# Fitting a two-helix minibinder to an archaeal M48 peptidase domain protein

The target is an archaeal protein annotated as containing a peptidase M48 domain, and the sequence used here may be just one domain of it. Its binding site is largely helical, combining a hydrophobic stretch with charged and polar patches. Everything said here about structures and outcomes is computed, not measured.

Target sequence: MKIEREIQQHIHKNGWNLNYDGNTATNIFGTEYNVTIQDTKGYFDLSNVQLRKKEITIKDACEFHQDVFNAEVGAEYMAYELAHEVAHTETYAIHSALAIGILGLGLVKTIQSKDPKTFLKWSSSALLATFLLSEVTAEVGAHFIHGAKIEGDFDLYKTLLDLL

Starting binder, 68 residues: RFLSAIVQAAGLVLTLRSWIDDLDDDDDDDDDDTKKYLEKLLKIAEKFLKKVIEQYEAFVRRYRRRRD

Co-folded model of the target and the binder:
């Protein structure tokens, strides 16, 4: 059975609110993303989304995890990864706007202080917000927008809360 | 998702370390408050990275195929 079909069946069987026809996934705004399942024999590639190109790439987790870690991961994991990447397309504006807002305020504060080191403090905060929150917001979005579930699906969110 | 979070957190750690090192080299400035702020963020990023690596290891262990 093709892995794309197994992913579709997993989404349907579990009642996830995720629109995927084997070639494209459609986000909550109606935007279509071309989905490619990447066979990455022998090296690391990450599942990703290219917003401008409307492309989502899902790492073929079955072969990679079996070859590298002797771990059997299948369509369940790849379906969740797809939901996670689609959630990026729906949530990126939130943390991007936060980062832009932080940098905008940082510019104003830097001008007021006349000290370029002030901007470094605000830039580091924007960087942290962008890098750490992007995966957490996708995790939250996959669950609440798409109903996607997997063991450990809120681990990143819990980790962030424990650090604050 | 784990591998993406690890790469991003590692990049953040390396960036913050680089910026802190730059502040040490530019010792003429009154930047002790800025350095302390960056060090706080670095500790957060390092703890996050450590925890996500642990979570990924647990995930892999859960799905590890038994050898017959």
């Amino acid at each position: 059975m093709k892995i794309e079909r197994e992913i579709q069946q997993h989404i349907h069987k579990n009642g996830w609110n995720l629109n995927y026809d084997g070639n494209t996934a459609t986000n909550i705004f109606g935007t279509e993303y071309n989905v490619t399942i990447q066979d990455t024999k022998g090296y690391f590639d990450l599942s990703n989304v290219q917003l401008r190109k409307k492309e989502i790439t899902i790492k073929d987790a079955c072969e990679f995890h079996q070859d590298v870690f002797n771990a059997e991961v299948g369509a369940e994991y790849m379906a969740y990864e797809l939901a996670h990447e689609v959630a990026h397309t729906e949530t990126y504006a939130i943390h991007s706007a936060l980062a832009i807002g932080i940098l905008g305020l940082g510019l104003v504060k830097t001008i007021q202080s006349k000290d370029p080191k002030t901007f470094l403090k605000w830039s580091s905060s924007a960087l942290l917000a962008t890098f750490l929150l992007s995966e957490v917001t996708a995790e939250v979005g996959a669950h609440f927008i798409h109903g996607a579930k997997i063991e450990g699906d809120f681990d990143l969110y819990k980790t962030l809360l424990d650090l604050l | 998702r784990f591998l993406s979070a690890i790469v991003q957190a590692a990049g953040l750690v390396l960036t913050l370390r680089s910026w802190i090192d730059d502040l040490d080299d530019d010792d003429d400035d009154d930047d002790d408050d800025t350095k302390k702020y960056l060090e706080k963020l670095l500790k957060i990023a390092e703890k996050f990275l450590k925890k996500v690596i642990e979570q990924y290891e647990a995930f892999v262990r859960r799905y590890r195929r038994r050898r017959d």

The binder has two helices joined by an acidic loop. Together they cover the target's L127, L128, F131 and L132, while the binder's N-terminus sits near the target's E81, H84 and E139. Each step makes substitutions in the incumbent, the best binder so far, and compares the result with it.

## 1. What do R1G, Q8S, L41S and K47Y do?

Prediction: The variant scores below the incumbent.

It has no reliable placement on the target, so only the old contacts can guide us. Binder R1 forms a salt bridge with the target's E139, Q8 hydrogen-bonds to target S134 and E135, and L41 rests against target S124 and L128. Shortening all three plausibly costs both polar and hydrophobic contact. K47Y also alters a contact with target L163.

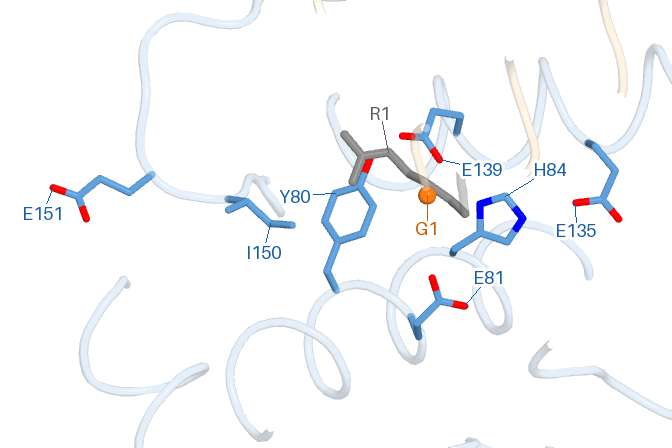
R1G near target E81, H84 and E139, with the old side chain in gray, the new residue in orange and target residues in blue. Here and below, any dashes link polar atoms that lie close in one sampled model; the discussion ignores those that don't recur across predictions.

## 2. How do Q8A, L41E, K47R and K51H fare?

Prediction: The incumbent scores above this variant.

Again the binding mode is uncertain. Alanine cannot make binder Q8's hydrogen bonds, and L41E would put a charge beside the target's hydrophobic L128. The two lysines, which meet target L163 and T159, change too, so no single cause stands out.

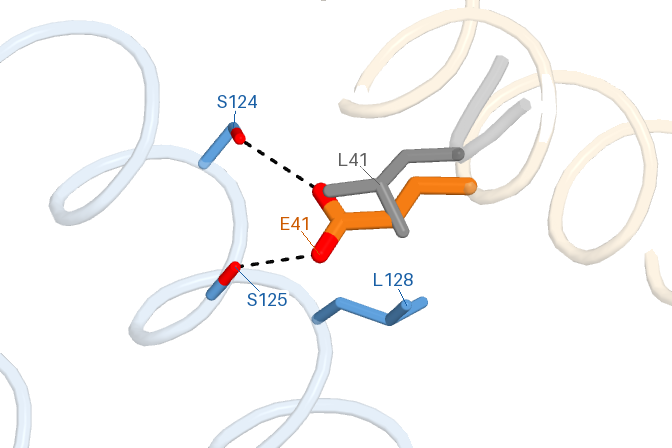
L41E beside target S124, S125 and L128.

## 3. What follows from L12K, Y37F and L41A?

Prediction: This combination scores below the incumbent.

No dependable complex emerges. Binder L12 lies among the target's L127, L128 and L132, probably a poor place for lysine's charge. Y37F removes the hydroxyl that bonds to target S125, and L41A shortens the reach toward target L128.

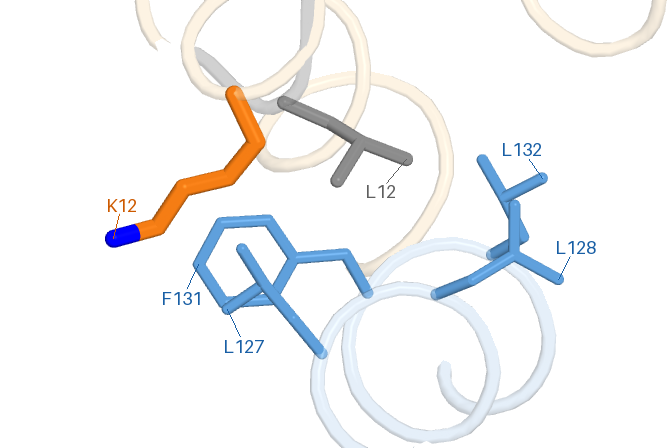
L12K, laid onto the earlier design's pose, among target L127, L128, F131 and L132.

## 4. Where do L16F and R67L lead?

Prediction: The pair scores above the incumbent, and both substitutions are carried forward.

In the first helix, binder L16 only grazes the target's S124, whereas phenylalanine lies against both S124 and L128. Binder A9, L12 and F48 also gain contact with target F131, though a few contacts elsewhere disappear. Position 67, in the binder's tail, has no lasting contact before or after. The ring filling spare room is the likelier explanation, but it is not tested alone.

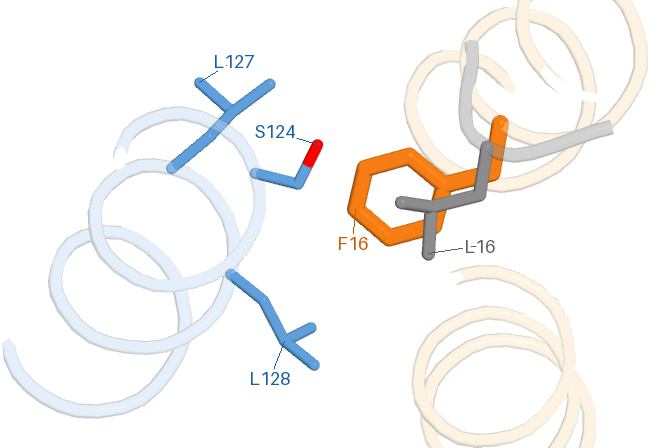
L16F next to target S124, L127 and L128.

## 5. What happens with Y63Q and R65G?

Prediction: The variant scores level with the incumbent, which stays.

Binder Y63, at the end of the second helix, touches the target's E72 and V73 and hydrogen-bonds to E76. Glutamine loses the E76 bond but keeps the V73 contact and bonds to E72's backbone. Position 65 stays free of steady contacts. A new salt bridge from binder R66 to target E76 may compensate for the loss.

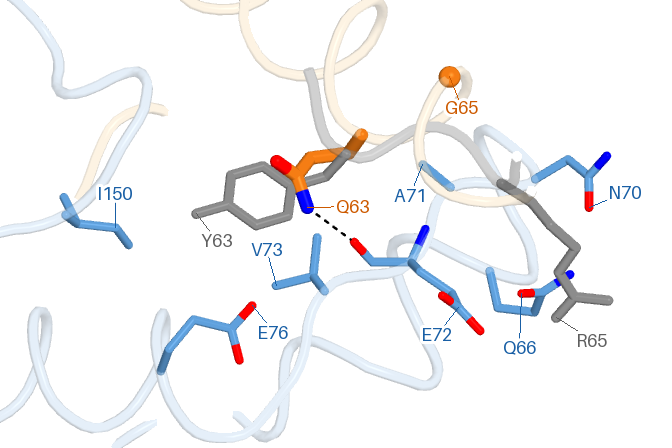
Y63Q and R65G near target N70, E72, V73 and E76.

## 6. What about R1L, F2N, Y37L and F48Y?

Prediction: The result scores far below the incumbent.

Its position on the target is unresolved. The binder gives up the groups that bond to target E139 and S125, while F2 has no steady contact to lose. F48Y adds a hydroxyl to a ring surrounded by the target's F131, L132, T159 and L163. Several of these changes could be costly.

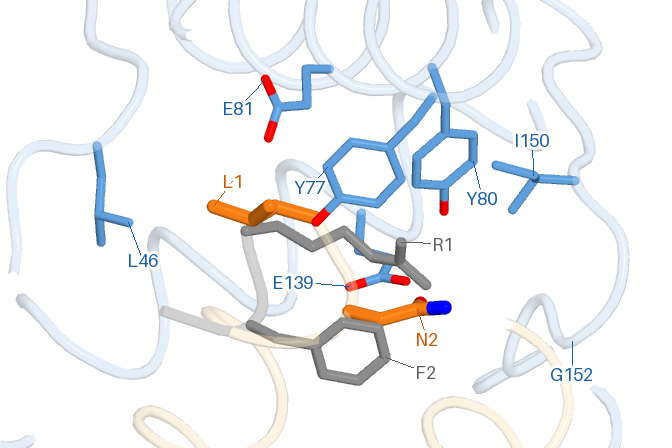
R1L and F2N near target Y77, Y80, E81 and E139.

## 7. How does the binder respond to Q8K, W19N and D68N?

Prediction: It scores above the incumbent, so all three are kept.

Binder K8 retains glutamine's contact with the target's F131 and turns the hydrogen bond to E135 into a salt bridge. Lysine suits this spot chemically, with a hydrocarbon stem for the ring and a charged tip for the acid. Binder N19 still touches target L120 but lets go of S124, and position 68 has no steady partner. The salt bridge may help, though the credit belongs to the set.

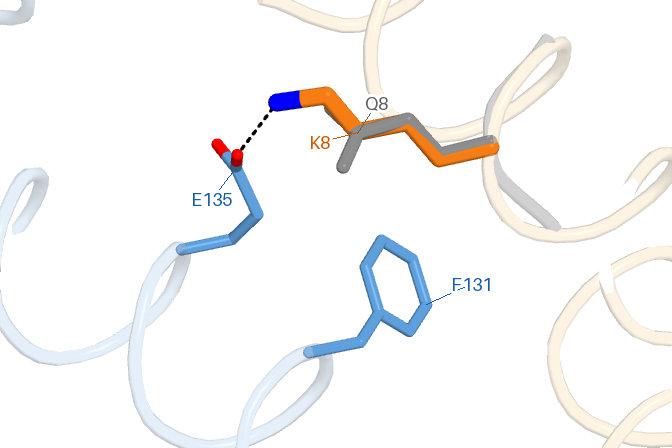
Q8K beside target F131 and E135.

## 8. What comes of V7F, F16H, Y37S and F48W?

Prediction: These substitutions score far below the incumbent.

The variant cannot be placed with confidence. Larger rings replace binder V7, which meets the target's F44 and L46, and binder F48, which is already well surrounded. F16H adds polarity next to target L128, and Y37S shortens the side chain that reaches target K121 and S125. Crowding and lost contact may both contribute.

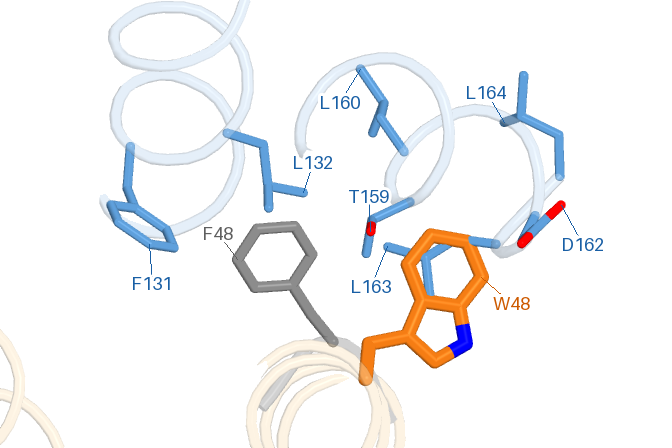
F48W, laid onto the earlier design's pose, among target F131, L132, T159 and L163.

## 9. What is the effect of A5W, Y37W, Y63L and R66H?

Prediction: The incumbent scores far above the variant.

There is no trustworthy new pose to inspect. Binder A5 only brushes the target's F131 and L156, but that need not mean a tryptophan fits. Y37W adds bulk by target K121 and S125, while Y63L and R66H remove two groups that engage target E76.

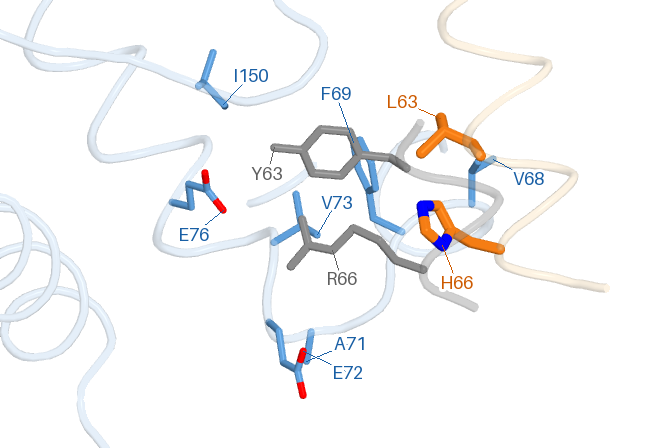
Y63L and R66H near target E72, V73 and E76.

## 10. How do R1I, S4I, L41N and K47M compare?

Prediction: Together they score far below the incumbent.

The modelled complex is unreliable. R1I removes the charge paired with the target's E139, and L41N brings a polar amide to target L128. Binder positions 4 and 47 become more hydrophobic near target L46 and L163, but any benefit is hidden in the overall loss.

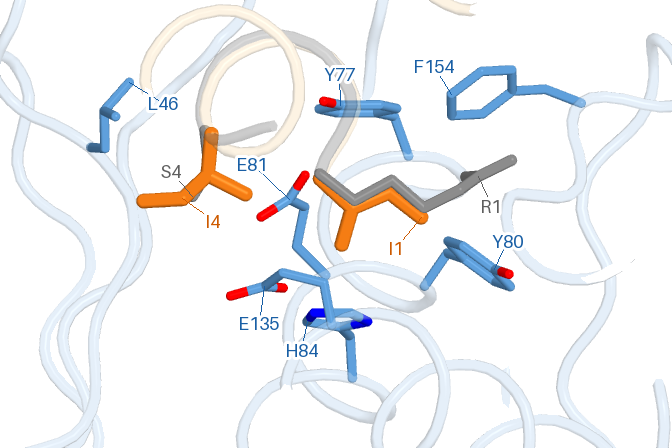
R1I and S4I near target L46, Y80, E81 and H84.

## 11. What do D28S and D30E change?

Prediction: The variant scores on a par with the incumbent and is not adopted.

Binder D28, in the connecting loop, loses its salt bridge to the target's K117. Binder E30 comes close to target D115, a like charge. Both look unfavorable, yet the outcome holds, suggesting that this edge of the interface is forgiving.

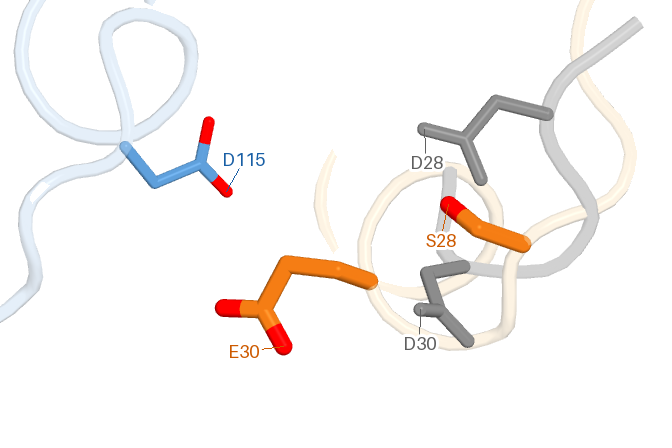
D30E and D28S, with the old binder laid onto the new pose and target D115 drawn.

## 12. What happens with L41D and F48V?

Prediction: The pair scores far below the incumbent.

No convincing pose remains. Aspartate puts a charge where binder L41 meets the target's L128, and valine is probably too short to span target F131, L132, T159 and L163 as F48 does. Either could undermine the second helix's hydrophobic face.

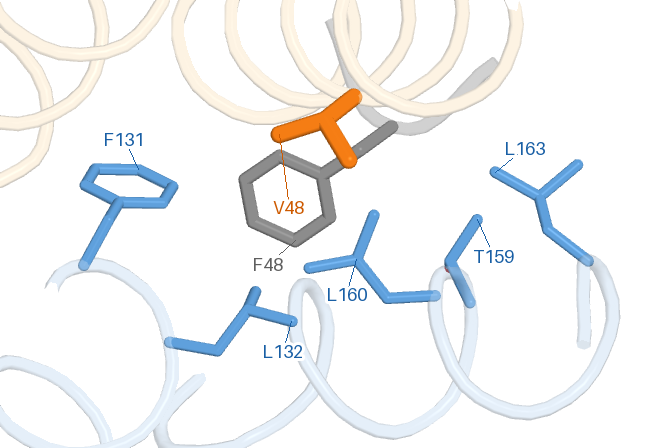
F48V among target F131, L132, T159, L160 and L163.

## 13. What does F48Y do alone?

Prediction: This single substitution scores far below the incumbent.

The binder's tyrosine still touches the target's F131, L132 and L163, but loses T159, and binder F59 loses target V73. That is a modest change in contacts for so large a drop. A reasonable inference is that this snug, mostly nonpolar pocket accommodates a hydroxyl poorly. F48Y could therefore account for step 6 by itself.

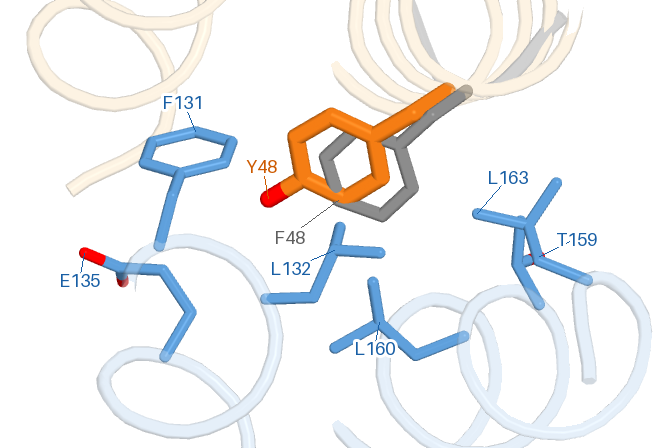
F48Y among target F131, L132, E135, T159 and L163.

## 14. How do F2W, L41M, F48Y and R62F fare together?

Prediction: The combination scores far below the incumbent.

Its placement is uncertain. R62F removes a salt bridge to the target's E151, F2W enlarges a ring beside target D155, and L41M reshapes the contact with target L128. Since F48Y is already costly alone, this step says little about the other three.

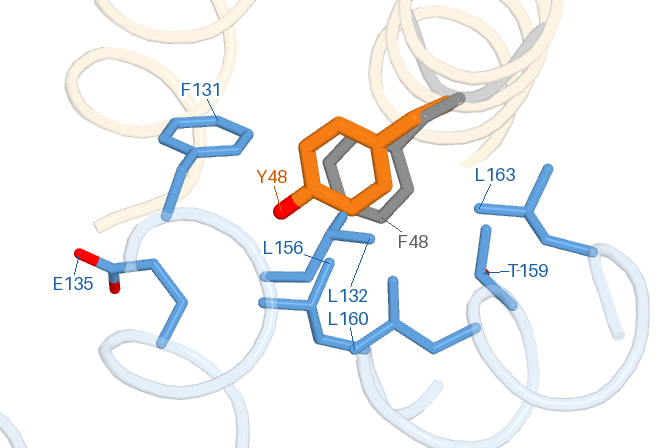
F48Y, one of this step's substitutions, near target F131, L132, L156 and L163.

## 15. Where do R1A, K8E, F16L and L67R lead?

Prediction: The variant scores below the incumbent.

Binder A1 keeps the backbone hydrogen bond to the target's E81 and the contact with H84, but loses Y80, L156 and the E139 salt bridge. Binder E8 now faces target E135 with a like charge, and L16 retreats from target L128. Binder R67 trades contacts with target N70 and E72 for a bond to F69's backbone. The first three changes all plausibly weaken predicted binding.

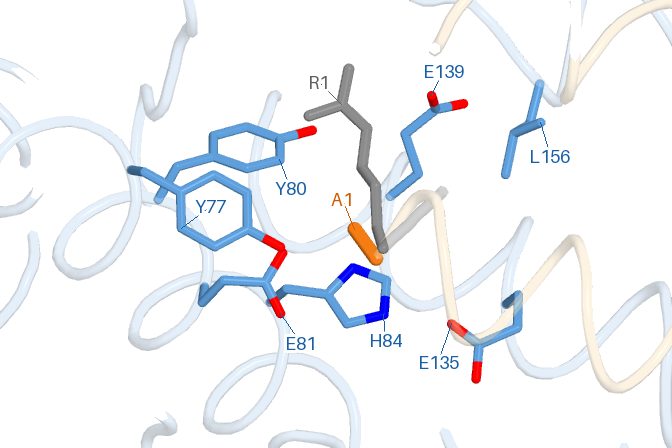
R1A near target Y80, E81, H84, E139 and L156.

## 16. What is the effect of A9W?

Prediction: Tryptophan scores far below the incumbent's alanine.

Binder A9 touches only the target's F131, while W9 reaches L128, F131 and L132. However, binder F48 loses target F131 and picks up L160. The bulky ring seems to intrude on F48's space, so added contact can come at the expense of fit.

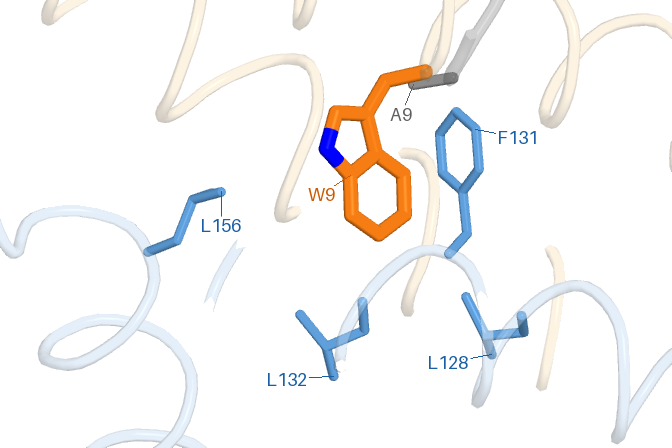
A9W against target L128, F131 and L132.

## 17. What does L12I do?

Prediction: Isoleucine scores above the incumbent and is carried forward.

Binder position 12 keeps its contact with the target's F131 and exchanges L128 for L127. The two side chains are the same size and similarly hydrophobic, so the gain probably comes from shape, with isoleucine's earlier branch suiting this surface.

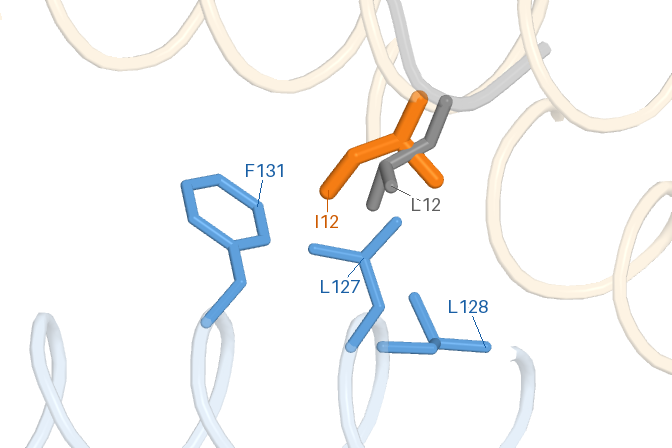
L12I beside target L127, L128 and F131.

## 18. What follows from L3I, F59Y and Y63F?

Prediction: The variant scores about the same as the incumbent, which remains in place.

Binder I3 adds the target's L46 to its contact with F64. Binder Y59 keeps target Y77 and swaps V73 for I150. Binder F63 stays against target E72 and V73 without bonding to E76. As in step 5, that hydrogen bond appears dispensable, although gains and losses may be cancelling.

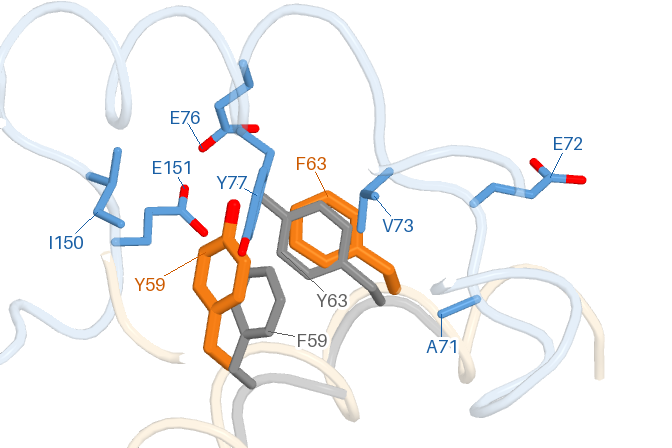
Y63F and F59Y near target E72, V73, E76, Y77 and I150.

## 19. What comes of R1M, T15I, D31N and Y37H?

Prediction: The set scores above the incumbent, and all four are kept.

Binder M1 preserves the backbone bond to the target's E81 and lies against H84, E139 and L156, with no salt bridge. Binder H37 retains tyrosine's contact with target K121 and hydrogen bond to S125. Binder N31 replaces a salt bridge to target K117 with a hydrogen bond, and position 15 still has no steady partner.

Binder K8 also loses its salt bridge to target E135, while Q55 and F59 gain contacts with target L156 and I150. The contacts do not clearly explain the improvement, but the predictions evidently do not require those salt bridges.

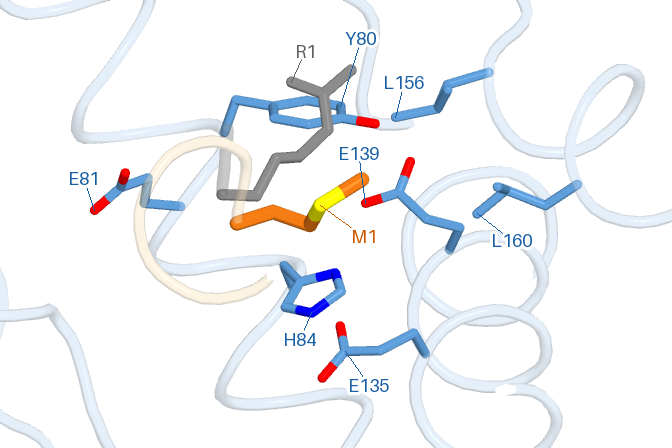
R1M near target E81, H84, E139 and L156.

## What this target wants

The best design comes from step 19. It scores far above the start, has a confidently predicted interface, and carries R1M, Q8K, L12I, T15I, L16F, W19N, D31N, Y37H, R67L and D68N.

Final binder: MFLSAIVKAAGIVLIFRSNIDDLDDDDDDDNDDTKKHLEKLLKIAEKFLKKVIEQYEAFVRRYRRRLN

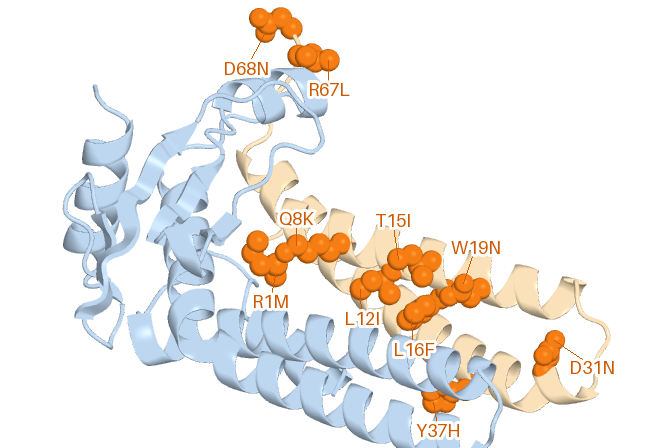
The final complex, with the target in pale blue, the binder in pale orange and side chains that differ from the start as orange spheres.

The predictions favor a closely fitted hydrophobic center against the target's L127, L128, F131 and L132. Single substitutions give the firmest evidence: binder position 48 prefers phenylalanine to tyrosine, position 9 alanine to tryptophan, and position 12 isoleucine to leucine. F16 and L41 also appear favored against target L128, though both are only changed in combinations. Every variant that replaces L41 scores lower.

Around this center, the favored designs have a hydrogen-bonding ring at binder position 37, tyrosine or histidine, facing target K121 and S125. Position 1 holds a long, unbranched side chain, arginine or methionine, with its backbone bonded to target E81. Lysine at position 8 lies along target F131. Binder Y56, F59 and Y63 cover the patch around target F69, V73 and Y77, where some variation is tolerated, as it is in the connecting loop.

The predictions argue most clearly against a hydroxyl at binder position 48 and great bulk at 9. More tentatively, they disfavor charges at 12 and 41, and an acid at 8 facing the target's E135.